# Mutations in a minibinder against a Streptomyces barstar domain-containing protein

The target was a barstar (barnase inhibitor) domain-containing protein from Streptomyces.

Target sequence, possibly a single domain: MLSVYVIEGRRVTTPAGFWRAVGEAVNGPGGYFGHNRDAFADCLSGGFGTPEDGGFAFEWRDHDVSRRALGPAFFDELVEIMEERAPGALRLR

Starting minibinder: SPMDDPAIKKVLEEEKNVRLEIRSKVVELKKKGVDKKKVIEFFLMRDDITDKVIEAVAKIPEEPEKALKELKKALKEMEKLLKIVEKELKKV

Predicted structure:
């Protein structure tokens, strides 16, 4: 069984917006999934709401909107973290 | 290189150890059914202090004495948070 967490890129235009969006996607309204890059990387390693068997994906819709707003450097760092800590989980749409 | 300064390496190792202990104990609070908002608040408090550590580390190449001072301050904040978390853990 695969859990798919949706990140609405049109709503993710600041770093604070990303932390809130990913927290809500994984853990529901007001949920926590890290509030900086280090904490986010740690959460992706497990124990913070994702399935223990690793059966999950993140679908980042309209990711190009987010990339422009966050800036390429910050966006690319998030992608690198996700690819390193959750290989194969990230789907850029 | 300033990154190899024994005092900086020591404070970074101490901060890492305290930060990991906070993580372990807050996870324990969560497993014991402590209010979700309190668990999230503890993680947010730790993340705020970690931001200060990240900012201090960035200063090491050019301002190592200032970085060390800020790292020691952040370590004290982490230790204070650990004590708060430990007090909550004793209640359960």
């Amino acid at each position: 069984m695969l859990s798919v967490y949706v990140i609405e890129g049109r709503r993710v235009t600041t770093p604070a917006g990303f932390w809130r969006a990913v927290g809500e996607a994984v853990n529901g309204p007001g949920g926590y999934f890290g509030h900086n890059r280090d904490a986010f990387a740690d959460c992706l390693s497990g124990g913070f709401g994702t399935p223990e068997d690793g059966g999950f994906a993140f679908e980042w819709r309209d990711h190009d909107v987010s990339r422009r707003a966050l800036g390429p450097a910050f966006f690319d760092e998030l992608v690198e973290i996700m690819e390193e800590r959750a290989p194969g989980a990230l789907r850029l749409r | 290189s300033p990154m190899d300064d024994p005092a900086i390496k020591k404070v970074l190792e101490e901060e890492k150890n305290v930060r990991l202990e906070i993580r372990s104990k807050v996870v324990e609070l969560k497993k014991k059914g402590v209010d979700k908002k309190k668990v999230i608040e503890f993680f947010l408090m730790r993340d705020d202090i970690t931001d200060k550590v990240i900012e201090a580390v960035a200063k090491i190449p050019e301002e190592p004495e200032k970085a060390l001072k800020e790292l020691k301050k952040a370590l004290k904040e982490m230790e204070k948070l650990l004590k708060i978390v430990e007090k909550e853990l004793k209640k359960v």

All structures and binding outcomes described here were computed, and none was measured.

## Round 1: lysine 36 to leucine

Mutating lysine 36 to leucine, in the binder's second helix, gave a large predicted loss. Lys36 had only grazed target Asn27, yet the variant could not be placed reliably on the target. So marginal a contact did not explain the result.

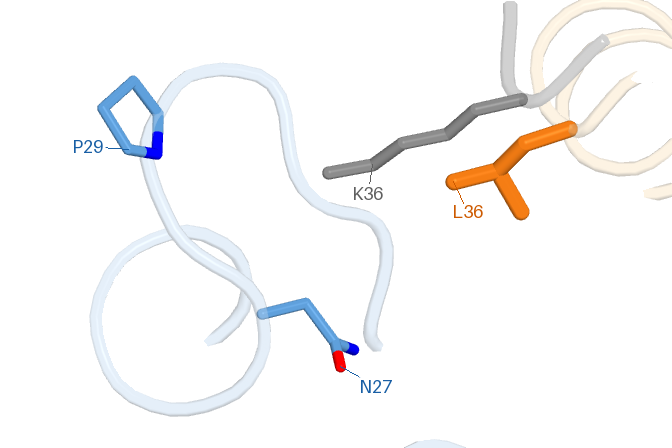
Lysine 36 (gray) to leucine (orange), with target Asn27 and Pro29 (blue). In every panel, a dashed line is a polar contact in that particular model; the discussion ignores those that don't recur across predictions.

## Round 2: phenylalanine 43 to glutamate

Computed binding went down sharply on changing phenylalanine 43 to glutamate. From the second helix, Phe43 had packed against target Tyr32 and Phe48, whereas the variant had no dependable binding mode. A carboxylate, which is costly to strip of water, probably suited these aromatic neighbours poorly.

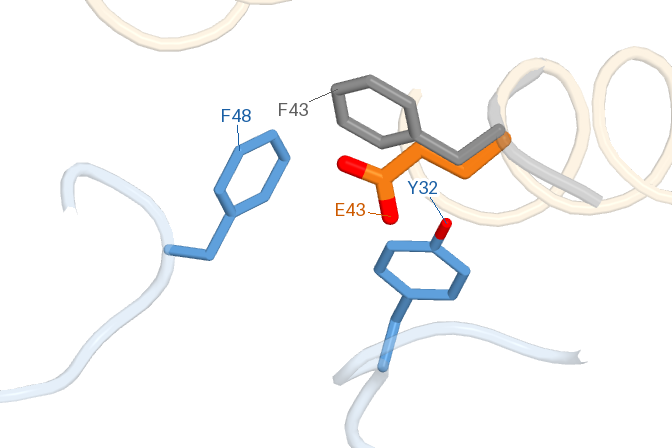
Phenylalanine 43 to glutamate, overlaid on the parent pose, with target Tyr32 and Phe48.

## Round 3: isoleucine 40 to glutamine

The mutation of isoleucine 40 to glutamine was predicted to destabilize the complex greatly. Ile40, a turn before binder Phe43, had rested against target Tyr32. With glutamine the docking became uncertain, suggesting that a polar amide could not replace this hydrophobic contact.

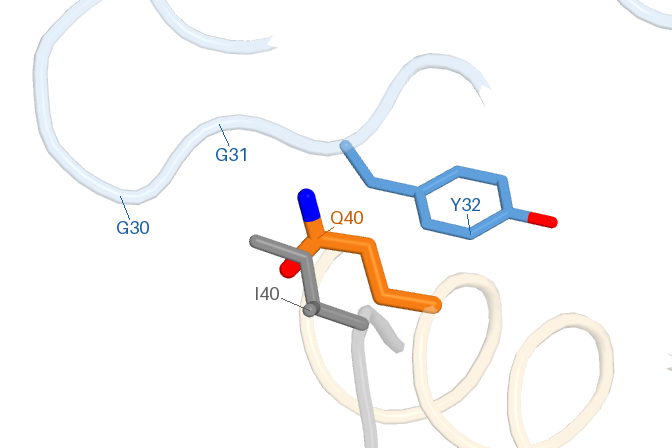
Isoleucine 40 to glutamine, with target Gly30, Gly31 and Tyr32.

## Round 4: arginine 19 to methionine and arginine 23 to glutamine

Together, arginine 19 to methionine and arginine 23 to glutamine had a strongly negative predicted effect. In the binder's first helix, Arg19 had lacked a steady partner, while Arg23 had packed against target Asp42 and Phe48, forming a salt bridge to Asp42 and a hydrogen bond to the target's Gly46 backbone. No reliable complex emerged. Losing Arg23 was a plausible cause, but neither mutation was tested alone.

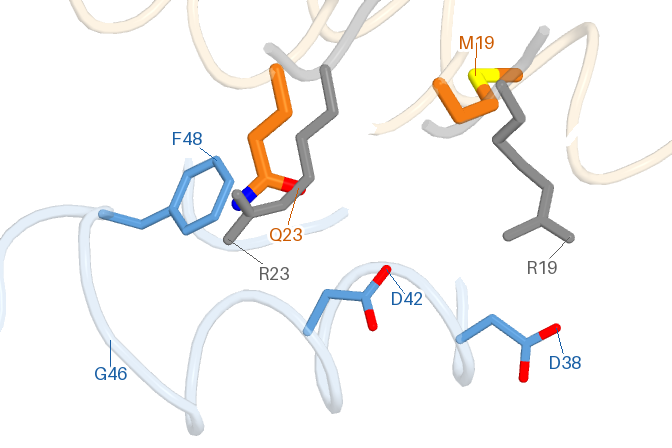
Arginine 19 to methionine and arginine 23 to glutamine, with target Asp38, Asp42, Gly46 and Phe48.

## Round 5: phenylalanine 43 to asparagine

Computed binding went down when phenylalanine 43 was changed to asparagine. Asn43 still met target Tyr32 but no longer target Phe48, presumably being too small to span both rings. Binder Arg46 also traded its hydrogen bond to target Tyr32 for a salt bridge with target Asp42.

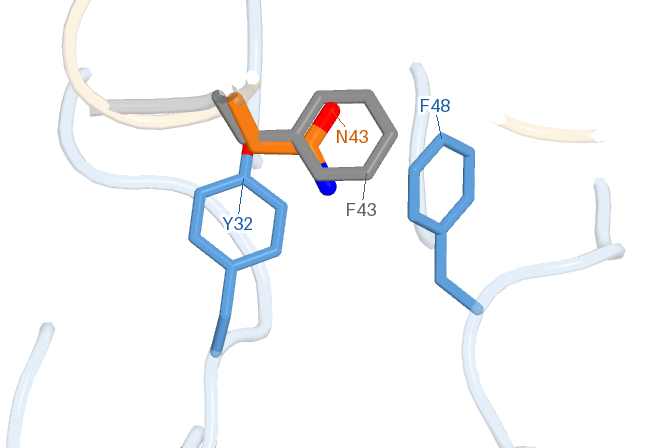
Phenylalanine 43 to asparagine, with target Tyr32 and Phe48.

## Round 6: leucine 44 to serine

A large predicted loss followed the change of leucine 44 to serine. This second-helix leucine had lain against target Tyr32 and His35, and without it the binder's placement was unresolved. Small, polar serine probably offered those rings too little surface.

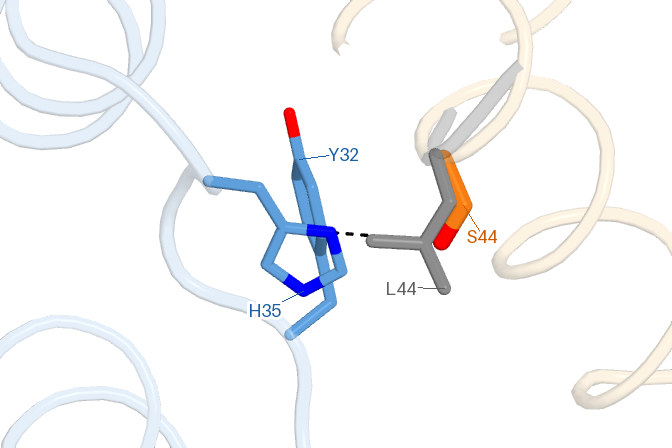
Leucine 44 to serine, with target Tyr32 and His35.

## Round 7: phenylalanine 43 to isoleucine

The predicted effect of phenylalanine 43 to isoleucine was strongly negative, leaving no trustworthy pose. Hydrophobicity alone thus seemed insufficient beside target Tyr32 and Phe48, which may require the reach and flat face of a ring.

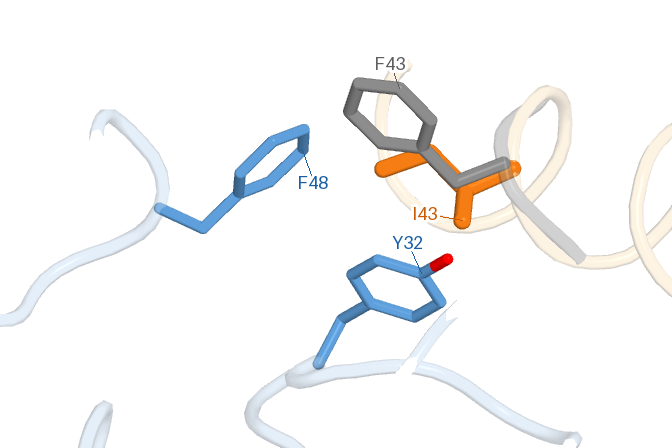
Phenylalanine 43 to isoleucine, overlaid on the parent pose, with target Tyr32 and Phe48.

## Round 8: arginine 23 to aspartate

Changing arginine 23 to aspartate was predicted to destabilize the complex severely. The variant could not be docked with confidence. Aspartate would be expected to repel target Asp42, arginine's former partner, and to fall short of target Gly46 and Phe48.

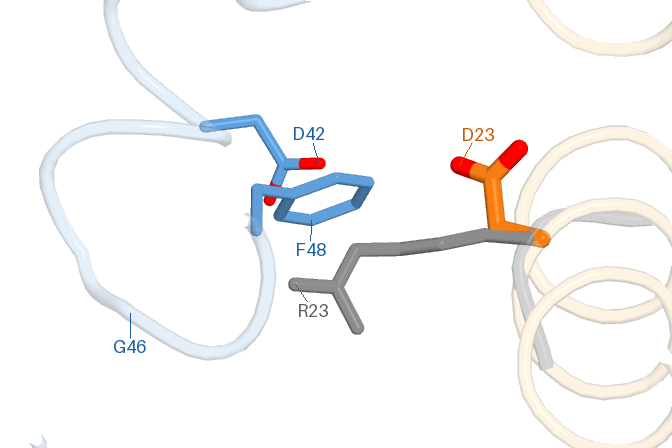
Arginine 23 to aspartate, overlaid on the parent pose, with target Asp42, Gly46 and Phe48.

## Round 9: aspartate 47 to threonine

With aspartate 47 changed to threonine, computed binding went down steeply. Asp47, on the second helix, had packed against target Tyr32 and His35 and hydrogen-bonded to Tyr32 and the His35 backbone, while its own backbone bonded to target Asn36. The variant had no settled pose, probably because a hydroxyl could not reproduce the carboxylate's network.

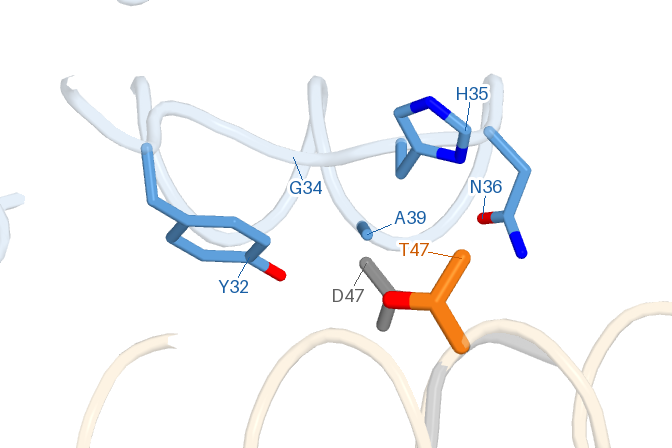
Aspartate 47 to threonine, overlaid on the parent pose, with target Tyr32, His35 and Asn36.

## Round 10: lysine 30 to asparagine

Mutating lysine 30 to asparagine gave a predicted gain, and this variant replaced the starting design as the parent sequence. On the first helix, Lys30 had merely brushed target Gly47, whereas Asn30 packed against target Phe48, as binder Val39 now did too. A shorter, neutral side chain may have accommodated the ring better.

Binder Arg23 lost its contact with that ring and exchanged its salt bridge to target Asp42 for a hydrogen bond to that residue's backbone. Binder Arg46 took over the salt bridge, giving up its hydrogen bond to target Tyr32.

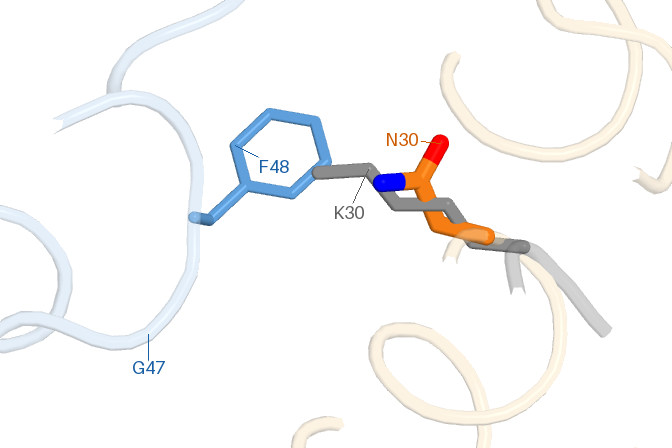
Lysine 30 to asparagine, with target Gly47 and Phe48.

## Round 11: arginine 23 to phenylalanine

Computed binding went up sharply with arginine 23 to phenylalanine, which joined Asn30 in the parent sequence. Arginine's hydrogen bonds to the backbone of target Asp42 and Gly46 gave way to a ring packed against target Asp42 and Cys43. Binder Ile54 also gained contact with target Asn36 and Arg37. With binder Arg46 already pairing with the nearby charge, position 23 was perhaps better used for packing.

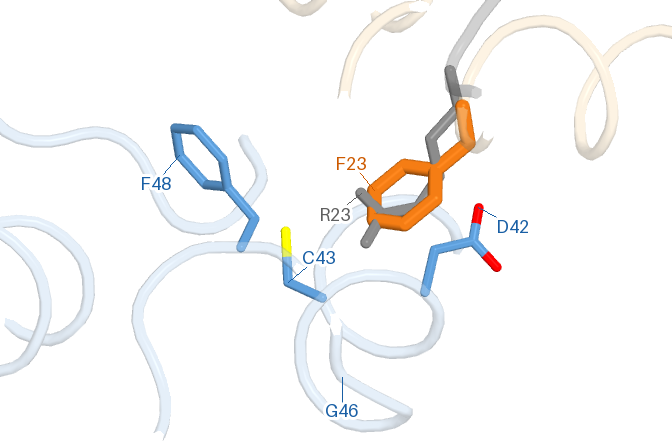
Arginine 23 to phenylalanine, with target Asp42, Cys43, Gly46 and Phe48.

## Round 12: aspartate 47 to methionine

Aspartate 47 to methionine produced a large predicted loss against the new parent sequence, and no credible pose. Methionine offered packing surface but presumably could not sustain the hydrogen bonds to target Tyr32 and His35.

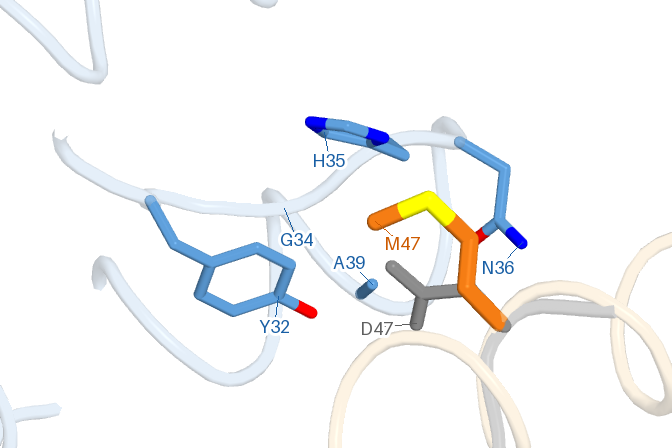
Aspartate 47 to methionine, overlaid on the parent pose, with target Tyr32, His35 and Asn36.

## Round 13: aspartate 47 to phenylalanine

The change of aspartate 47 to phenylalanine had a strongly negative predicted effect. The binding mode became uncertain. The ring lacked aspartate's hydrogen-bond acceptors and may also have crowded the target loop around His35.

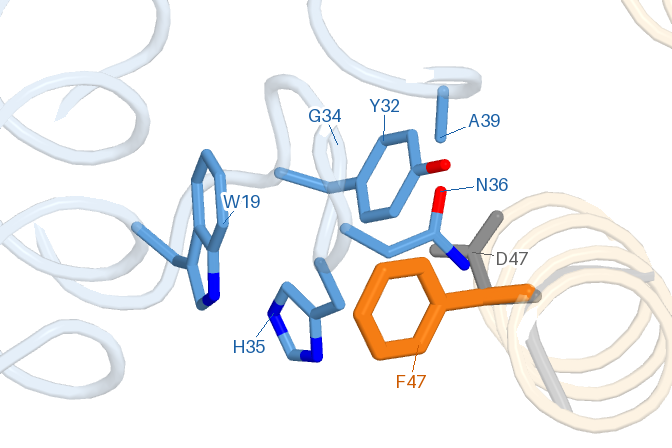
Aspartate 47 to phenylalanine, overlaid on the parent pose, with target Trp19, Tyr32, His35 and Asn36.

## Round 14: phenylalanine 23 to valine

Phenylalanine 23 to valine was predicted to destabilize the complex greatly, and the binder lost its well-defined placement. Short, branched valine probably could not cover target Asp42 and Cys43 as the ring had.

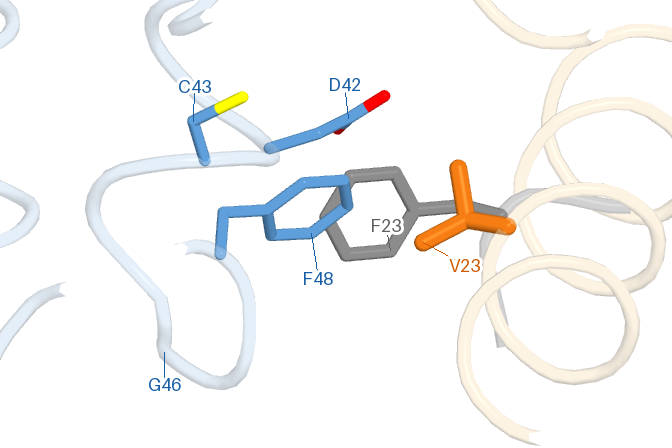
Phenylalanine 23 to valine, with target Asp42, Cys43, Gly46 and Phe48.

## Round 15: arginine 19 to tyrosine

Mutating arginine 19 to tyrosine sent computed binding far down. In this parent sequence, Arg19 formed a salt bridge with target Asp42. Tyr19 instead packed against and hydrogen-bonded to that residue, and bonded to the backbone of target Asp38. Meanwhile, binder Thr50 lost contact with target Asn36, and binder Ile54 with target Asn36 and Arg37. The new contacts apparently did not repay the lost charge pairing and packing.

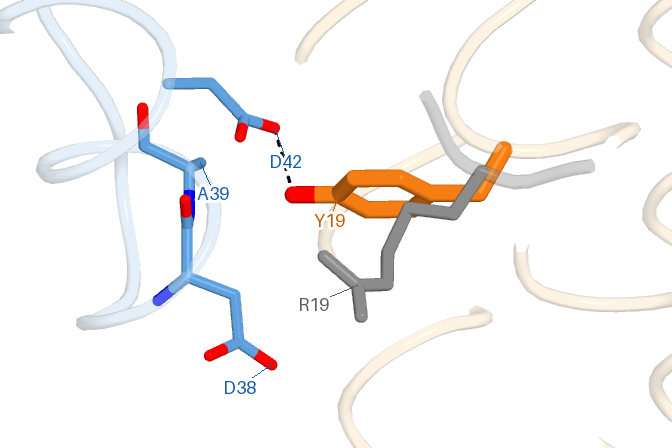
Arginine 19 to tyrosine, with target Asp38, Ala39 and Asp42.

## Round 16: methionine 3 to phenylalanine

Computed binding was essentially unchanged by methionine 3 to phenylalanine, which was not retained. Neither side chain at this binder loop position touched the target consistently.

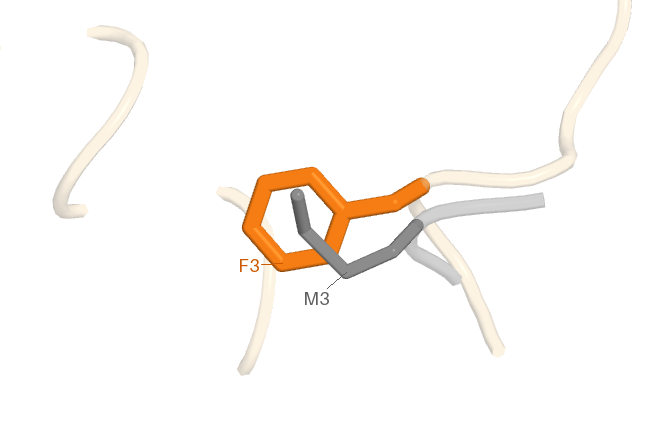
Methionine 3 to phenylalanine, with no target residue near enough to draw.

## Round 17: aspartate 47 to valine and aspartate 51 to leucine

Combining aspartate 47 to valine with aspartate 51 to leucine brought a large predicted loss, with no reliable complex. Both the Asp47 side chain and that of Asp51, which had hydrogen-bonded to target Asn36 from the next helical turn, gave way to nonpolar groups. Lost hydrogen bonding was the likely cause, although the mutations' shares could not be separated.

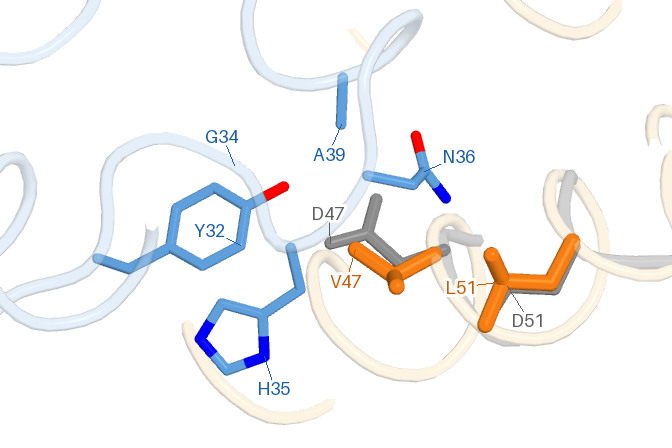
Aspartate 47 to valine and aspartate 51 to leucine, overlaid on the parent pose, with target Tyr32, His35 and Asn36.

## Round 18: lysine 36 to isoleucine and phenylalanine 42 to leucine

Together, lysine 36 to isoleucine and phenylalanine 42 to leucine were predicted to stabilize the complex, and both were kept. Neither second-helix position had made steady target contact in the parent sequence. Ile36 now packed against target Phe48, while Leu42 still had no regular partner. The added packing may have helped, but neither mutation was isolated. The contrast with leucine in round 1 could have reflected side-chain shape, the changed parent sequence or the accompanying mutation.

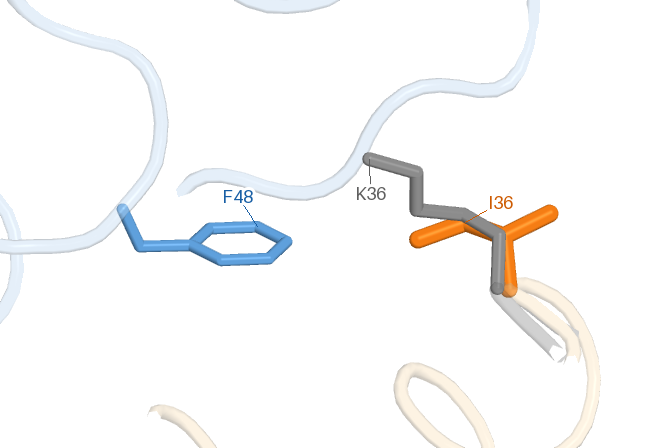
Lysine 36 to isoleucine, with target Phe48.

## The resulting design and the target's preferences

The best design in the series carried Phe23, Asn30, Ile36 and Leu42, and its predicted binding was far above that of the start.

Final sequence: SPMDDPAIKKVLEEEKNVRLEIFSKVVELNKKGVDIKKVIELFLMRDDITDKVIEAVAKIPEEPEKALKELKKALKEMEKLLKIVEKELKKV

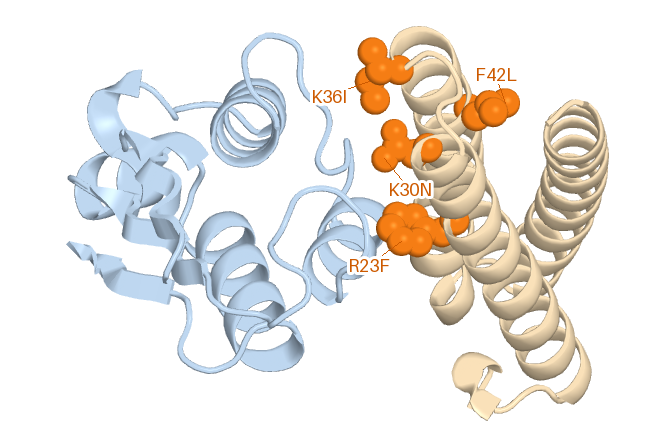
The final complex, with the target pale blue, the binder pale orange and side chains differing from the start as orange spheres.

The predictions favored hydrophobic cover for the target's rings: binder Ile40 against target Tyr32, binder Leu44 against target Tyr32 and His35, and phenylalanine at binder position 43 spanning target Tyr32 and Phe48. Binder Asn30, Ile36 and Val39 further surrounded Phe48. With Asn30 present, they preferred an aromatic ring at binder position 23, against target Asp42 and Cys43.

They also favored specific polar partners: binder Asp47 and Asp51 for the target loop bearing Tyr32, His35 and Asn36, and binder Arg19 and Arg46 near target Asp42. In the binder, they disfavored polar replacements at positions 40, 43 and 44, isoleucine at 43, valine or aspartate at 23, tyrosine at 19, and every tested substitute for Asp47.